A binder for this target has to settle on a patch of mixed character. Parts of several helices and the loops between them present greasy side chains (Leu24, Ala49, Phe50, Ala53) beside positive charges (Arg30, Lys34), negative ones (Glu22, Glu42, Glu47) and small polar groups (Thr44, Ser46). A good partner must bury the greasy part while still giving the polar and charged groups something to pair with. The target is a DUF739 domain-containing protein from Eubacteriales, and the chain used here may be only one domain of it.

The target's sequence is: MNKQLLQSYIVKYDGNQKNLAEALGISLSRLNAKMNCYGGAEFTQSEMAFIKARYGLGDEEFNQIFFANLVS

The binder is a nanobody, a single antibody domain that makes contact mainly through three loops, CDR1, CDR2 and CDR3. Its residues are numbered straight along the chain, not by an antibody scheme.

The starting nanobody is: QVQLQESGGGLVQAGGSLRLSCVASGRSISDDIMVWFRQAPGKERKFVAAISRTITLYAESVKGRFTISRDNAKNTVHLQMNSLKPEDTAVYYCHSSPRDTDDEYWGKGTQVTVSS

Predicted complex (target, then binder):
Amino acid sequence: MNKQLLQSYIVKYDGNQKNLAEALGISLSRLNAKMNCYGGAEFTQSEMAFIKARYGLGDEEFNQIFFANLVS
Amino acid sequence: QVQLQESGGGLVQAGGSLRLSCVASGRSISDDIMVWFRQAPGKERKFVAAISRTITLYAESVKGRFTISRDNAKNTVHLQMNSLKPEDTAVYYCHSSPRDTDDEYWGKGTQVTVSS
């Protein structure tokens, strides 16, 4: 997961991480843990799909954020 | 143990409607992100619609035709599918993402077939 790229989309569309966390219905600390991989925290398939739809990401942008090593 | 069970699929003519249901047992889904995915034969699983506690979101290809909703009293998520097209033919899967964990739960899927 490319944290810096995701953070750039968060700033652009939500302004801050708190607003994305509210849209997902999770806590800010939970979102932060997923973004930093604390304790092995990861985004689920529903969370990734939700973010893709919320930000209107194309497949390329989505893969660059969440699957950069799997899509060159 | 958590189970998701989809129902409401079937064969329908183009222009028709179906209403899918995803009933959860073993935990409450009222705070979950719930997503409908679909998978056509030989293709990757694709996002259709999502509902969180606060908002709903749709794939561009289904906007205006499909409506996702949640009935917390019945622990159920619905997908109302109107103006169905042959390209909507797929197995439809319900997915649950709990608020407080990284657990993921999948239903077994329900077949939707739209004939022209």

Every structure and every outcome below comes from computer prediction; nothing has been measured in a laboratory.

In the starting model, CDR1 and CDR2 cover the greasy helices, while CDR3 reaches the polar and charged loop. Each design below changes the running best, which at first is the starting nanobody.

The first design carries E104Q, in CDR3. If E104Q is engineered into this binder, the model expects the target to find it a looser partner, so the running best stays. Glu104 rests on the target's Thr44 and Gln45 and hydrogen-bonds to the backbone of Gln45. Gln104 is modelled making the very same contacts, so they don't explain the drop. The one certain difference is the lost negative charge, which may matter near a site containing Arg30 and Lys34.

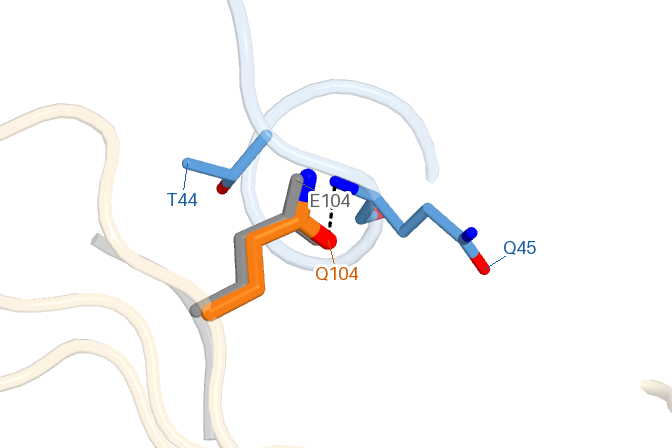
Close-up of E104Q with the target's Thr44 and Gln45; the old side chain is gray, the new one orange and the target's residues blue. Each close-up shows one of several predicted models, with close polar atoms joined by dashes; some don't hold up in repeat predictions, and the text doesn't count them.

The next design carries V35M, in CDR1. The predicted effect of V35M on target engagement is a large reduction relative to the running best, which is kept. Val35 sits against the target's Ser46. With Met35 the model finds no placement it trusts, so there are no new contacts to compare. Met is longer than Val, and the likely trouble is a lack of room for it.

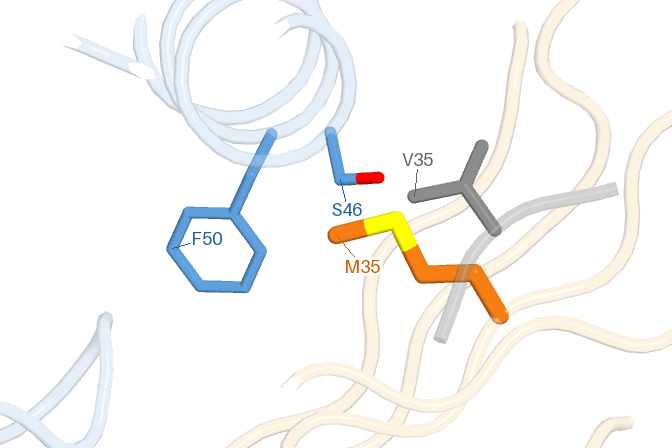
Close-up of V35M with the target's Ser46 and Phe50.

Also in CDR1 is I33V. Versus the running best, I33V is predicted to bind far worse, and it is not carried forward. Ile33 nestles among the target's Leu24, Ser46 and Glu47. Val is the same kind of side chain, only one carbon shorter, and the model loses its confident pose. A plausible reading is that the shorter side chain fills this spot less well.

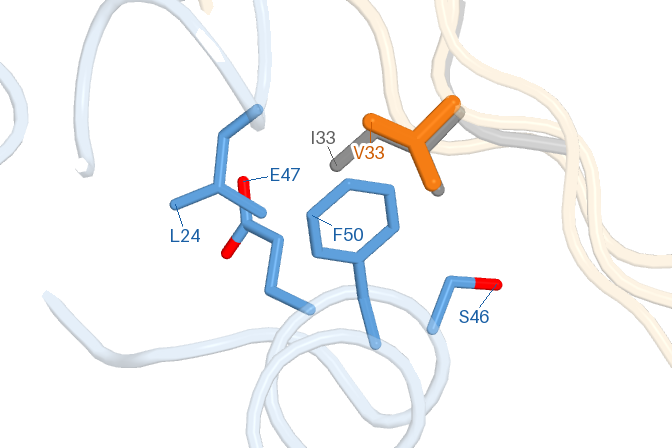
Close-up of I33V with the target's Leu24, Ser46, Glu47 and Phe50.

In CDR2, the mutation is L57G. L57G is predicted to be a large loss for binding, and the running best stands. Leu57 lies across the target's Phe50, Ala53 and the carbon chain of Arg54. Gly has no side chain, so it cannot cover any of them, which probably explains why no reliable complex is predicted.

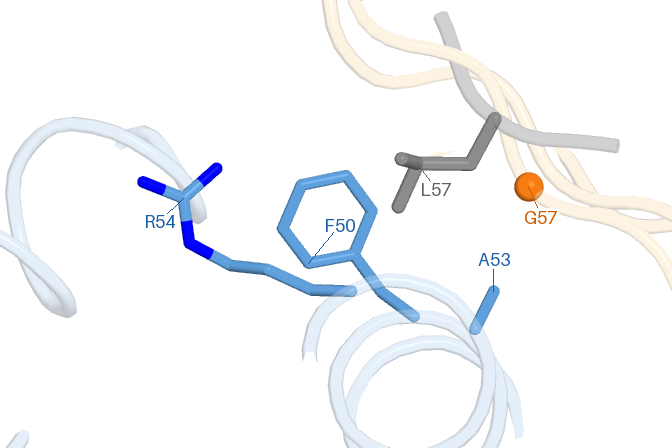
Close-up of L57G with the target's Phe50, Ala53 and Arg54.

Another CDR2 design carries S52V. Under S52V, the predicted affinity of this binder moves sharply downward, and the running best is unchanged. Ser52 hydrogen-bonds to the backbone of the target's Ala23 and touches Leu24 and Phe50. Val is greasy enough for those neighbors but has no hydroxyl, so it cannot make that hydrogen bond. That loss is the likely cause, though without a trusted pose it can't be confirmed.

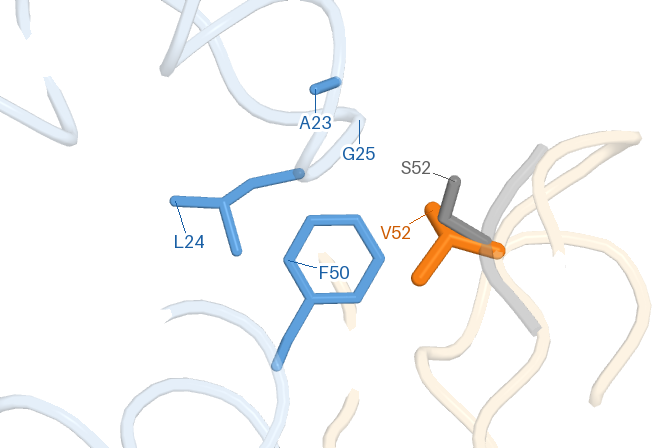
Close-up of S52V with the target's Ala23, Leu24, Gly25 and Phe50.

In CDR3, the design is tagged D102R; the binder is now predicted to bind the target far less readily, and the running best stays in place. Asp102 forms salt bridges with the target's Arg30 and Lys34 and hydrogen-bonds to the backbone of Glu42. Arg102 brings a positive charge to two positive charges. Repulsion is the natural inference, and the model settles on no convincing arrangement.

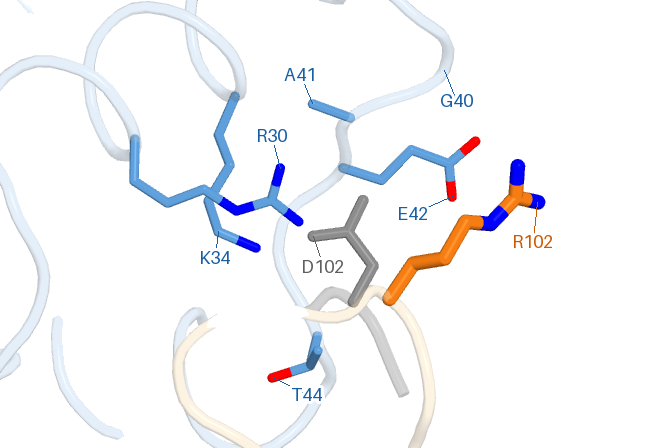
Close-up of D102R with the target's Arg30, Lys34, Gly40, Ala41, Glu42 and Thr44.

Back in CDR2, the mutation is A50S. If A50S is engineered into this binder, the target is predicted to find it a much looser partner, so it is set aside. The binder's Ala50 makes only slight contact with the target's Phe50. Ser is barely larger but adds a polar hydroxyl beside an aromatic ring, which may suit this spot poorly. So light a contact does not explain so large a drop, and there is no dependable new pose to consult.

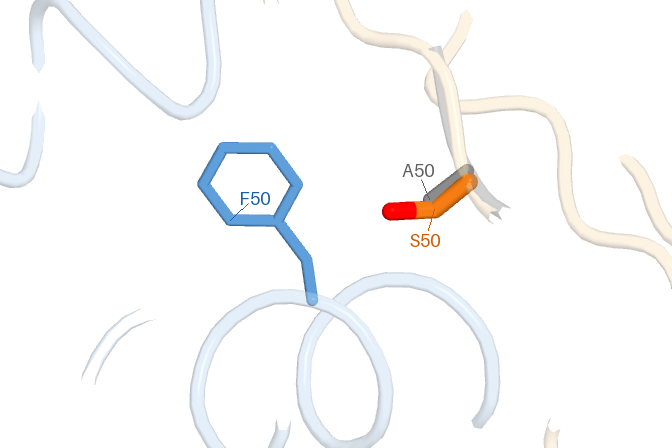
Close-up of A50S with the target's Phe50.

Position 102 returns with D102L. The modelled effect of D102L on target engagement is a large reduction relative to the running best, which remains. Leu is similar in size to Asp but uncharged and unable to hydrogen-bond through its side chain. It can therefore replace neither the salt bridges to Arg30 and Lys34 nor the bond to Glu42's backbone, a likely reason that the predicted pose is lost.

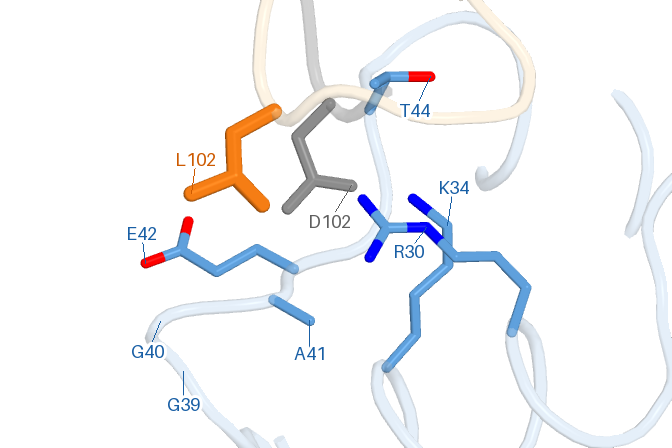
Close-up of D102L with the target's Arg30, Lys34, Gly39, Gly40, Ala41, Glu42 and Thr44.

Position 33 is next, with I33M. Versus the running best, I33M is predicted to bind better, and it becomes the new running best. Met33 keeps Ile33's contacts with Leu24, Ser46 and Glu47 and adds the target's Phe50. Nearby, Ala50 now packs on Phe50, Thr54 on Glu22 and Ile55 on Ala23, while Ser52 loses its touch on Phe50. Met's longer, flexible side chain probably reaches greasy surface that Ile could not.

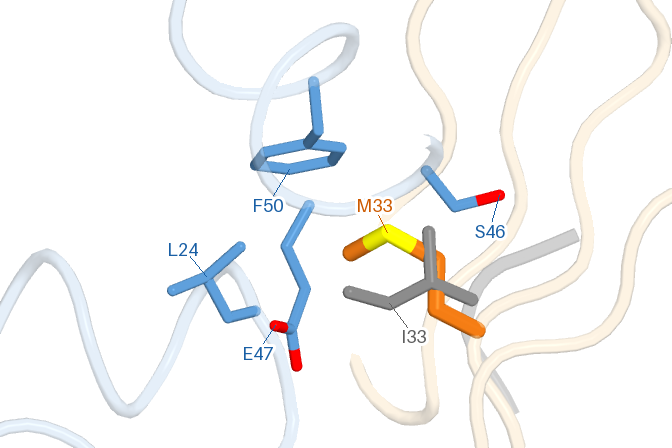
Close-up of I33M with the target's Leu24, Ser46, Glu47 and Phe50.

With Met33 in place, the next design carries D102Y. D102Y is predicted to be a loss for binding, and the running best is kept. Tyr102 lies against Arg30 and Ala41 but gives up both salt bridges and the hydrogen bond to Glu42's backbone. The backbones of the binder's Arg99 and Thr101 gain hydrogen bonds to Arg30, and Glu104 no longer packs on Gln45. It seems that the new contacts do not repay the lost charge pairing and hydrogen bond.

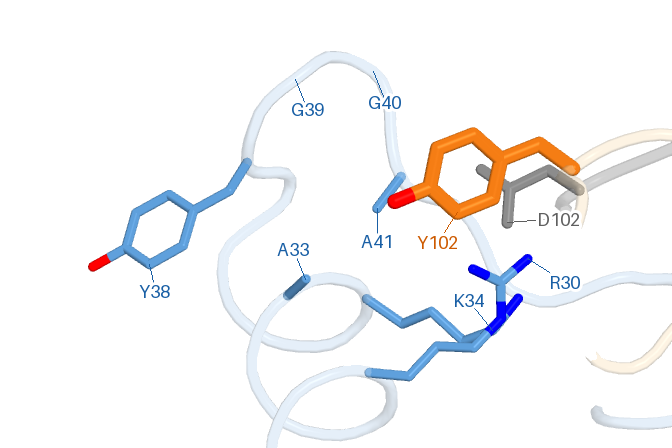
Close-up of D102Y with the target's Arg30, Ala33, Lys34, Tyr38, Gly39, Gly40 and Ala41.

In CDR2, the mutation is I55F. Under I55F, the predicted affinity of this binder moves sharply downward, so the running best does not change. Phe55 still touches the target's Ala23 and Phe50, just as Ile55 does, and the only listed loss is Thr54's hydrogen bond to the backbone of Ala23. These contacts do not account for the size of the drop; the bulk of the aromatic ring, crowding a tight spot, is one possibility.

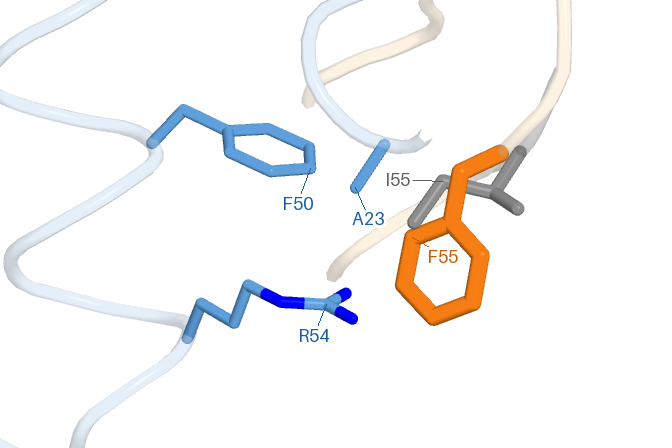
Close-up of I55F with the target's Ala23, Phe50 and Arg54.

In CDR3, the design is tagged S97K; the binder is now predicted to bind the target far less readily, and the running best stands. Ser97 hydrogen-bonds to the target's Thr44. Lys97 instead forms a salt bridge with Glu47, and the whole binder shifts. Phe37 gains Ser46, and Asp100 gains hydrogen bonds to the backbones of Gly25 and Ser27, but Met33 loses Ser46 and Glu47, and Val35 loses Ser46. The long, charged side chain probably cannot be accommodated in the old pose, and its new salt bridge does not compensate.

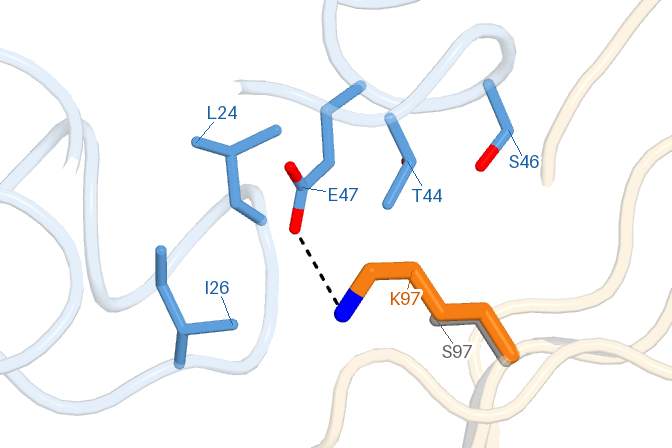
Close-up of S97K, with the old binder laid onto the new pose, showing the target's Leu24, Ile26, Thr44, Ser46 and Glu47.

At CDR2's position 54, the mutation is T54A. If T54A is engineered into this binder, the target is predicted to find it an essentially unchanged partner, and the running best is retained. Thr54 hydrogen-bonds to the backbones of Glu22 and Ala23 and packs on Glu22. Ala54 hardly meets either residue, and Ile55 loses Ala23. Since so little changes in the prediction, those hydrogen bonds appear to contribute little overall.

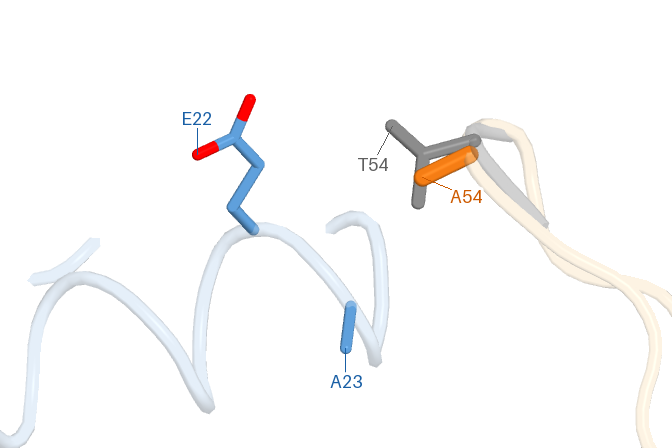
Close-up of T54A with the target's Glu22 and Ala23.

Position 52 returns with S52T. The predicted effect of S52T on target engagement is an improvement relative to the running best, and the mutation is carried forward. Thr52 keeps Ser52's hydrogen bond to the backbone of Ala23 and its packing on Leu24, and now also packs on Ala23 and Phe50. Thr is Ser plus a methyl group, so the likely benefit is extra greasy contact at no cost to the hydroxyl.

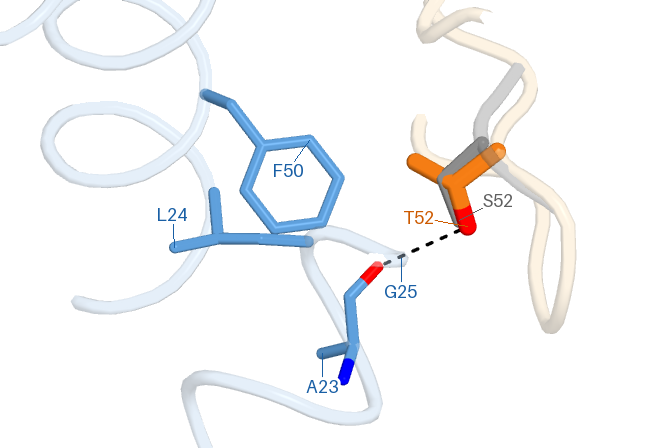
Close-up of S52T with the target's Ala23, Leu24, Gly25 and Phe50.

Its CDR2 neighbor is changed in L57F. Versus the running best, L57F is predicted to bind worse, and it is dropped. Phe57 covers the same target residues as Leu57, namely Phe50, Ala53 and Arg54, but Thr52 loses its packing on Phe50. The larger ring may be crowding the space that Thr52 uses.

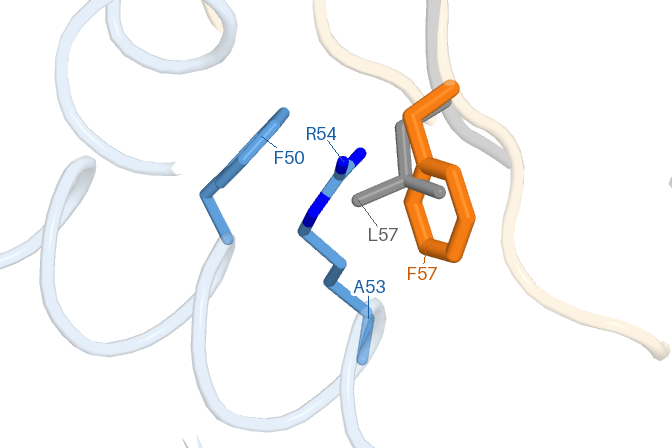
Close-up of L57F with the target's Phe50, Ala53 and Arg54.

Position 102 is tested again with D102S. D102S is predicted to be roughly binding-neutral, and the running best keeps Asp102. Ser102 gives up the salt bridges to Arg30 and Lys34 and the packing on Ala41 and Glu42, but it hydrogen-bonds to Arg30 and still to the backbone of Glu42. A small polar side chain seems able to stand in for the charge here.

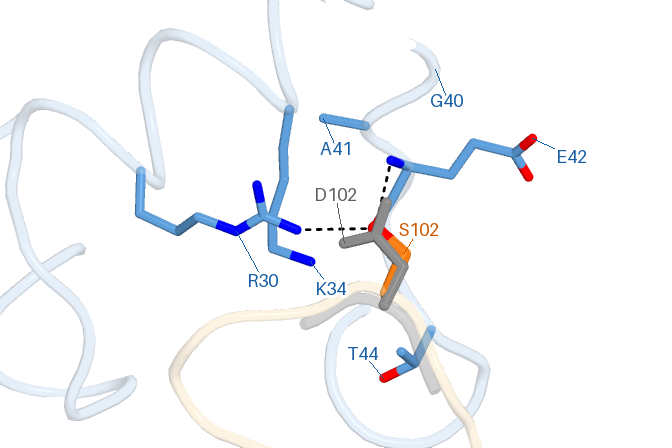
Close-up of D102S with the target's Arg30, Lys34, Gly40, Ala41, Glu42 and Thr44.

Another change at position 52 is T52P. Under T52P, the predicted affinity of this binder moves sharply downward, and Thr52 stays. Pro52 still packs on Leu24 and Phe50 but loses Ala23 altogether, including the hydrogen bond to its backbone. Thr54 also loses its contacts with Glu22. Pro has no hydroxyl and is rigid, and either trait could be to blame.

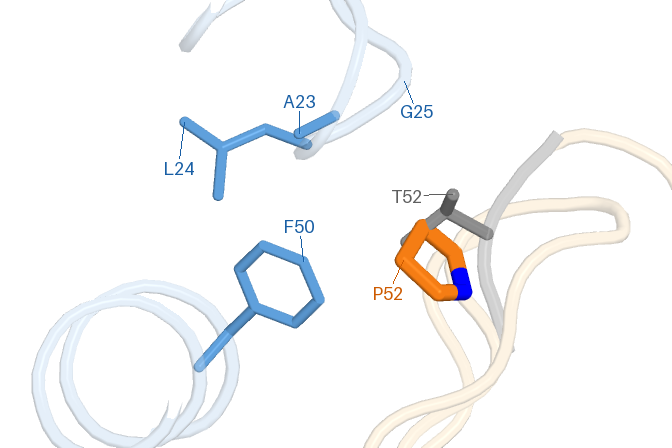
Close-up of T52P with the target's Ala23, Leu24, Gly25 and Phe50.

Position 54 is changed once more, in a design tagged T54K; the binder is now predicted to bind the target about as before, and the running best is kept. Lys54 still packs on Glu22, but Thr54's hydrogen bonding to the target's backbone is gone. Although Lys and Glu carry opposite charges, no salt bridge appears in the model, which fits the lack of a gain.

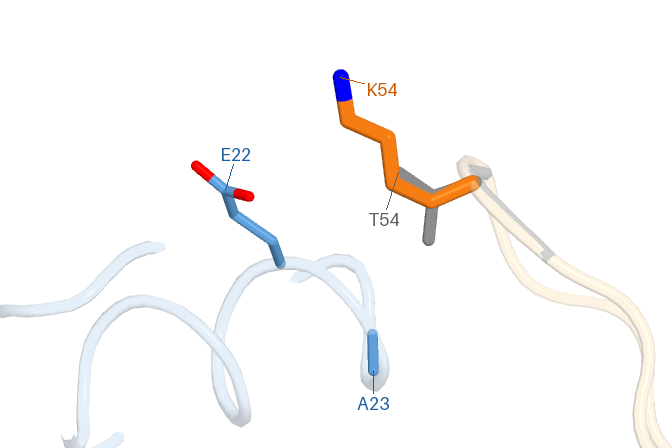
Close-up of T54K with the target's Glu22 and Ala23.

In CDR3, the mutation is H95S. If H95S is engineered into this binder, the target is predicted to find it a tighter partner, and it becomes the new running best. His95 packs on the target's Ser46 and hydrogen-bonds to it; Ser95 keeps only the hydrogen bond. Meanwhile Glu104 gains hydrogen bonds to Thr44 and to both the side chain and backbone of Ser46, while Ser97 loses its packing on Thr44. The smaller side chain probably leaves Glu104 freer to engage the target.

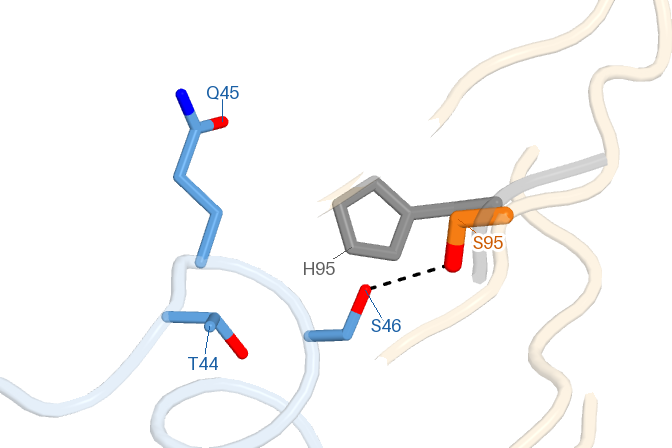
Close-up of H95S with the target's Thr44, Gln45 and Ser46.

The overall best design therefore combines I33M, S52T and H95S, and it is predicted to bind far better than the starting nanobody.

Its sequence is: QVQLQESGGGLVQAGGSLRLSCVASGRSISDDMMVWFRQAPGKERKFVAAITRTITLYAESVKGRFTISRDNAKNTVHLQMNSLKPEDTAVYYCSSSPRDTDDEYWGKGTQVTVSS

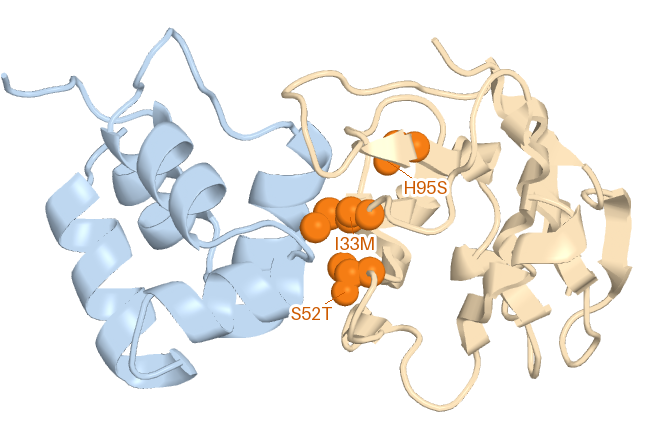
The whole final complex, with the target in pale blue, the binder in pale orange and the side chains that differ from the start as orange spheres.

What does this target want from a binder? Around Leu24 and Phe50, the predictions favor greasy side chains of closely matched size. Position 33 does best with long, flexible Met, and shorter Val fails. Leu suits position 57, where Gly leaves a hole and Phe is worse. Val35, Ala50 and Ile55 are best left alone, since the one substitution tried at each is predicted to be very costly. Position 52 wants a hydroxyl and a methyl together, as in Thr; Val and Pro, which lack the hydroxyl, both do badly.

Facing the polar loop, position 102 needs a small side chain that can hydrogen-bond. Asp and Ser are predicted to be about equal, Tyr is worse, and Leu and Arg are much worse. Glu is favored over Gln at 104, and small Ser over His at 95. Ser97 should not give way to Lys. Position 54 is forgiving, as Ala and Lys both leave the prediction about where it was, so it is a reasonable place to adjust other properties. Phe37, Phe47, Arg99 and Trp106 also touch the target in the model, but none was varied, so their importance remains open.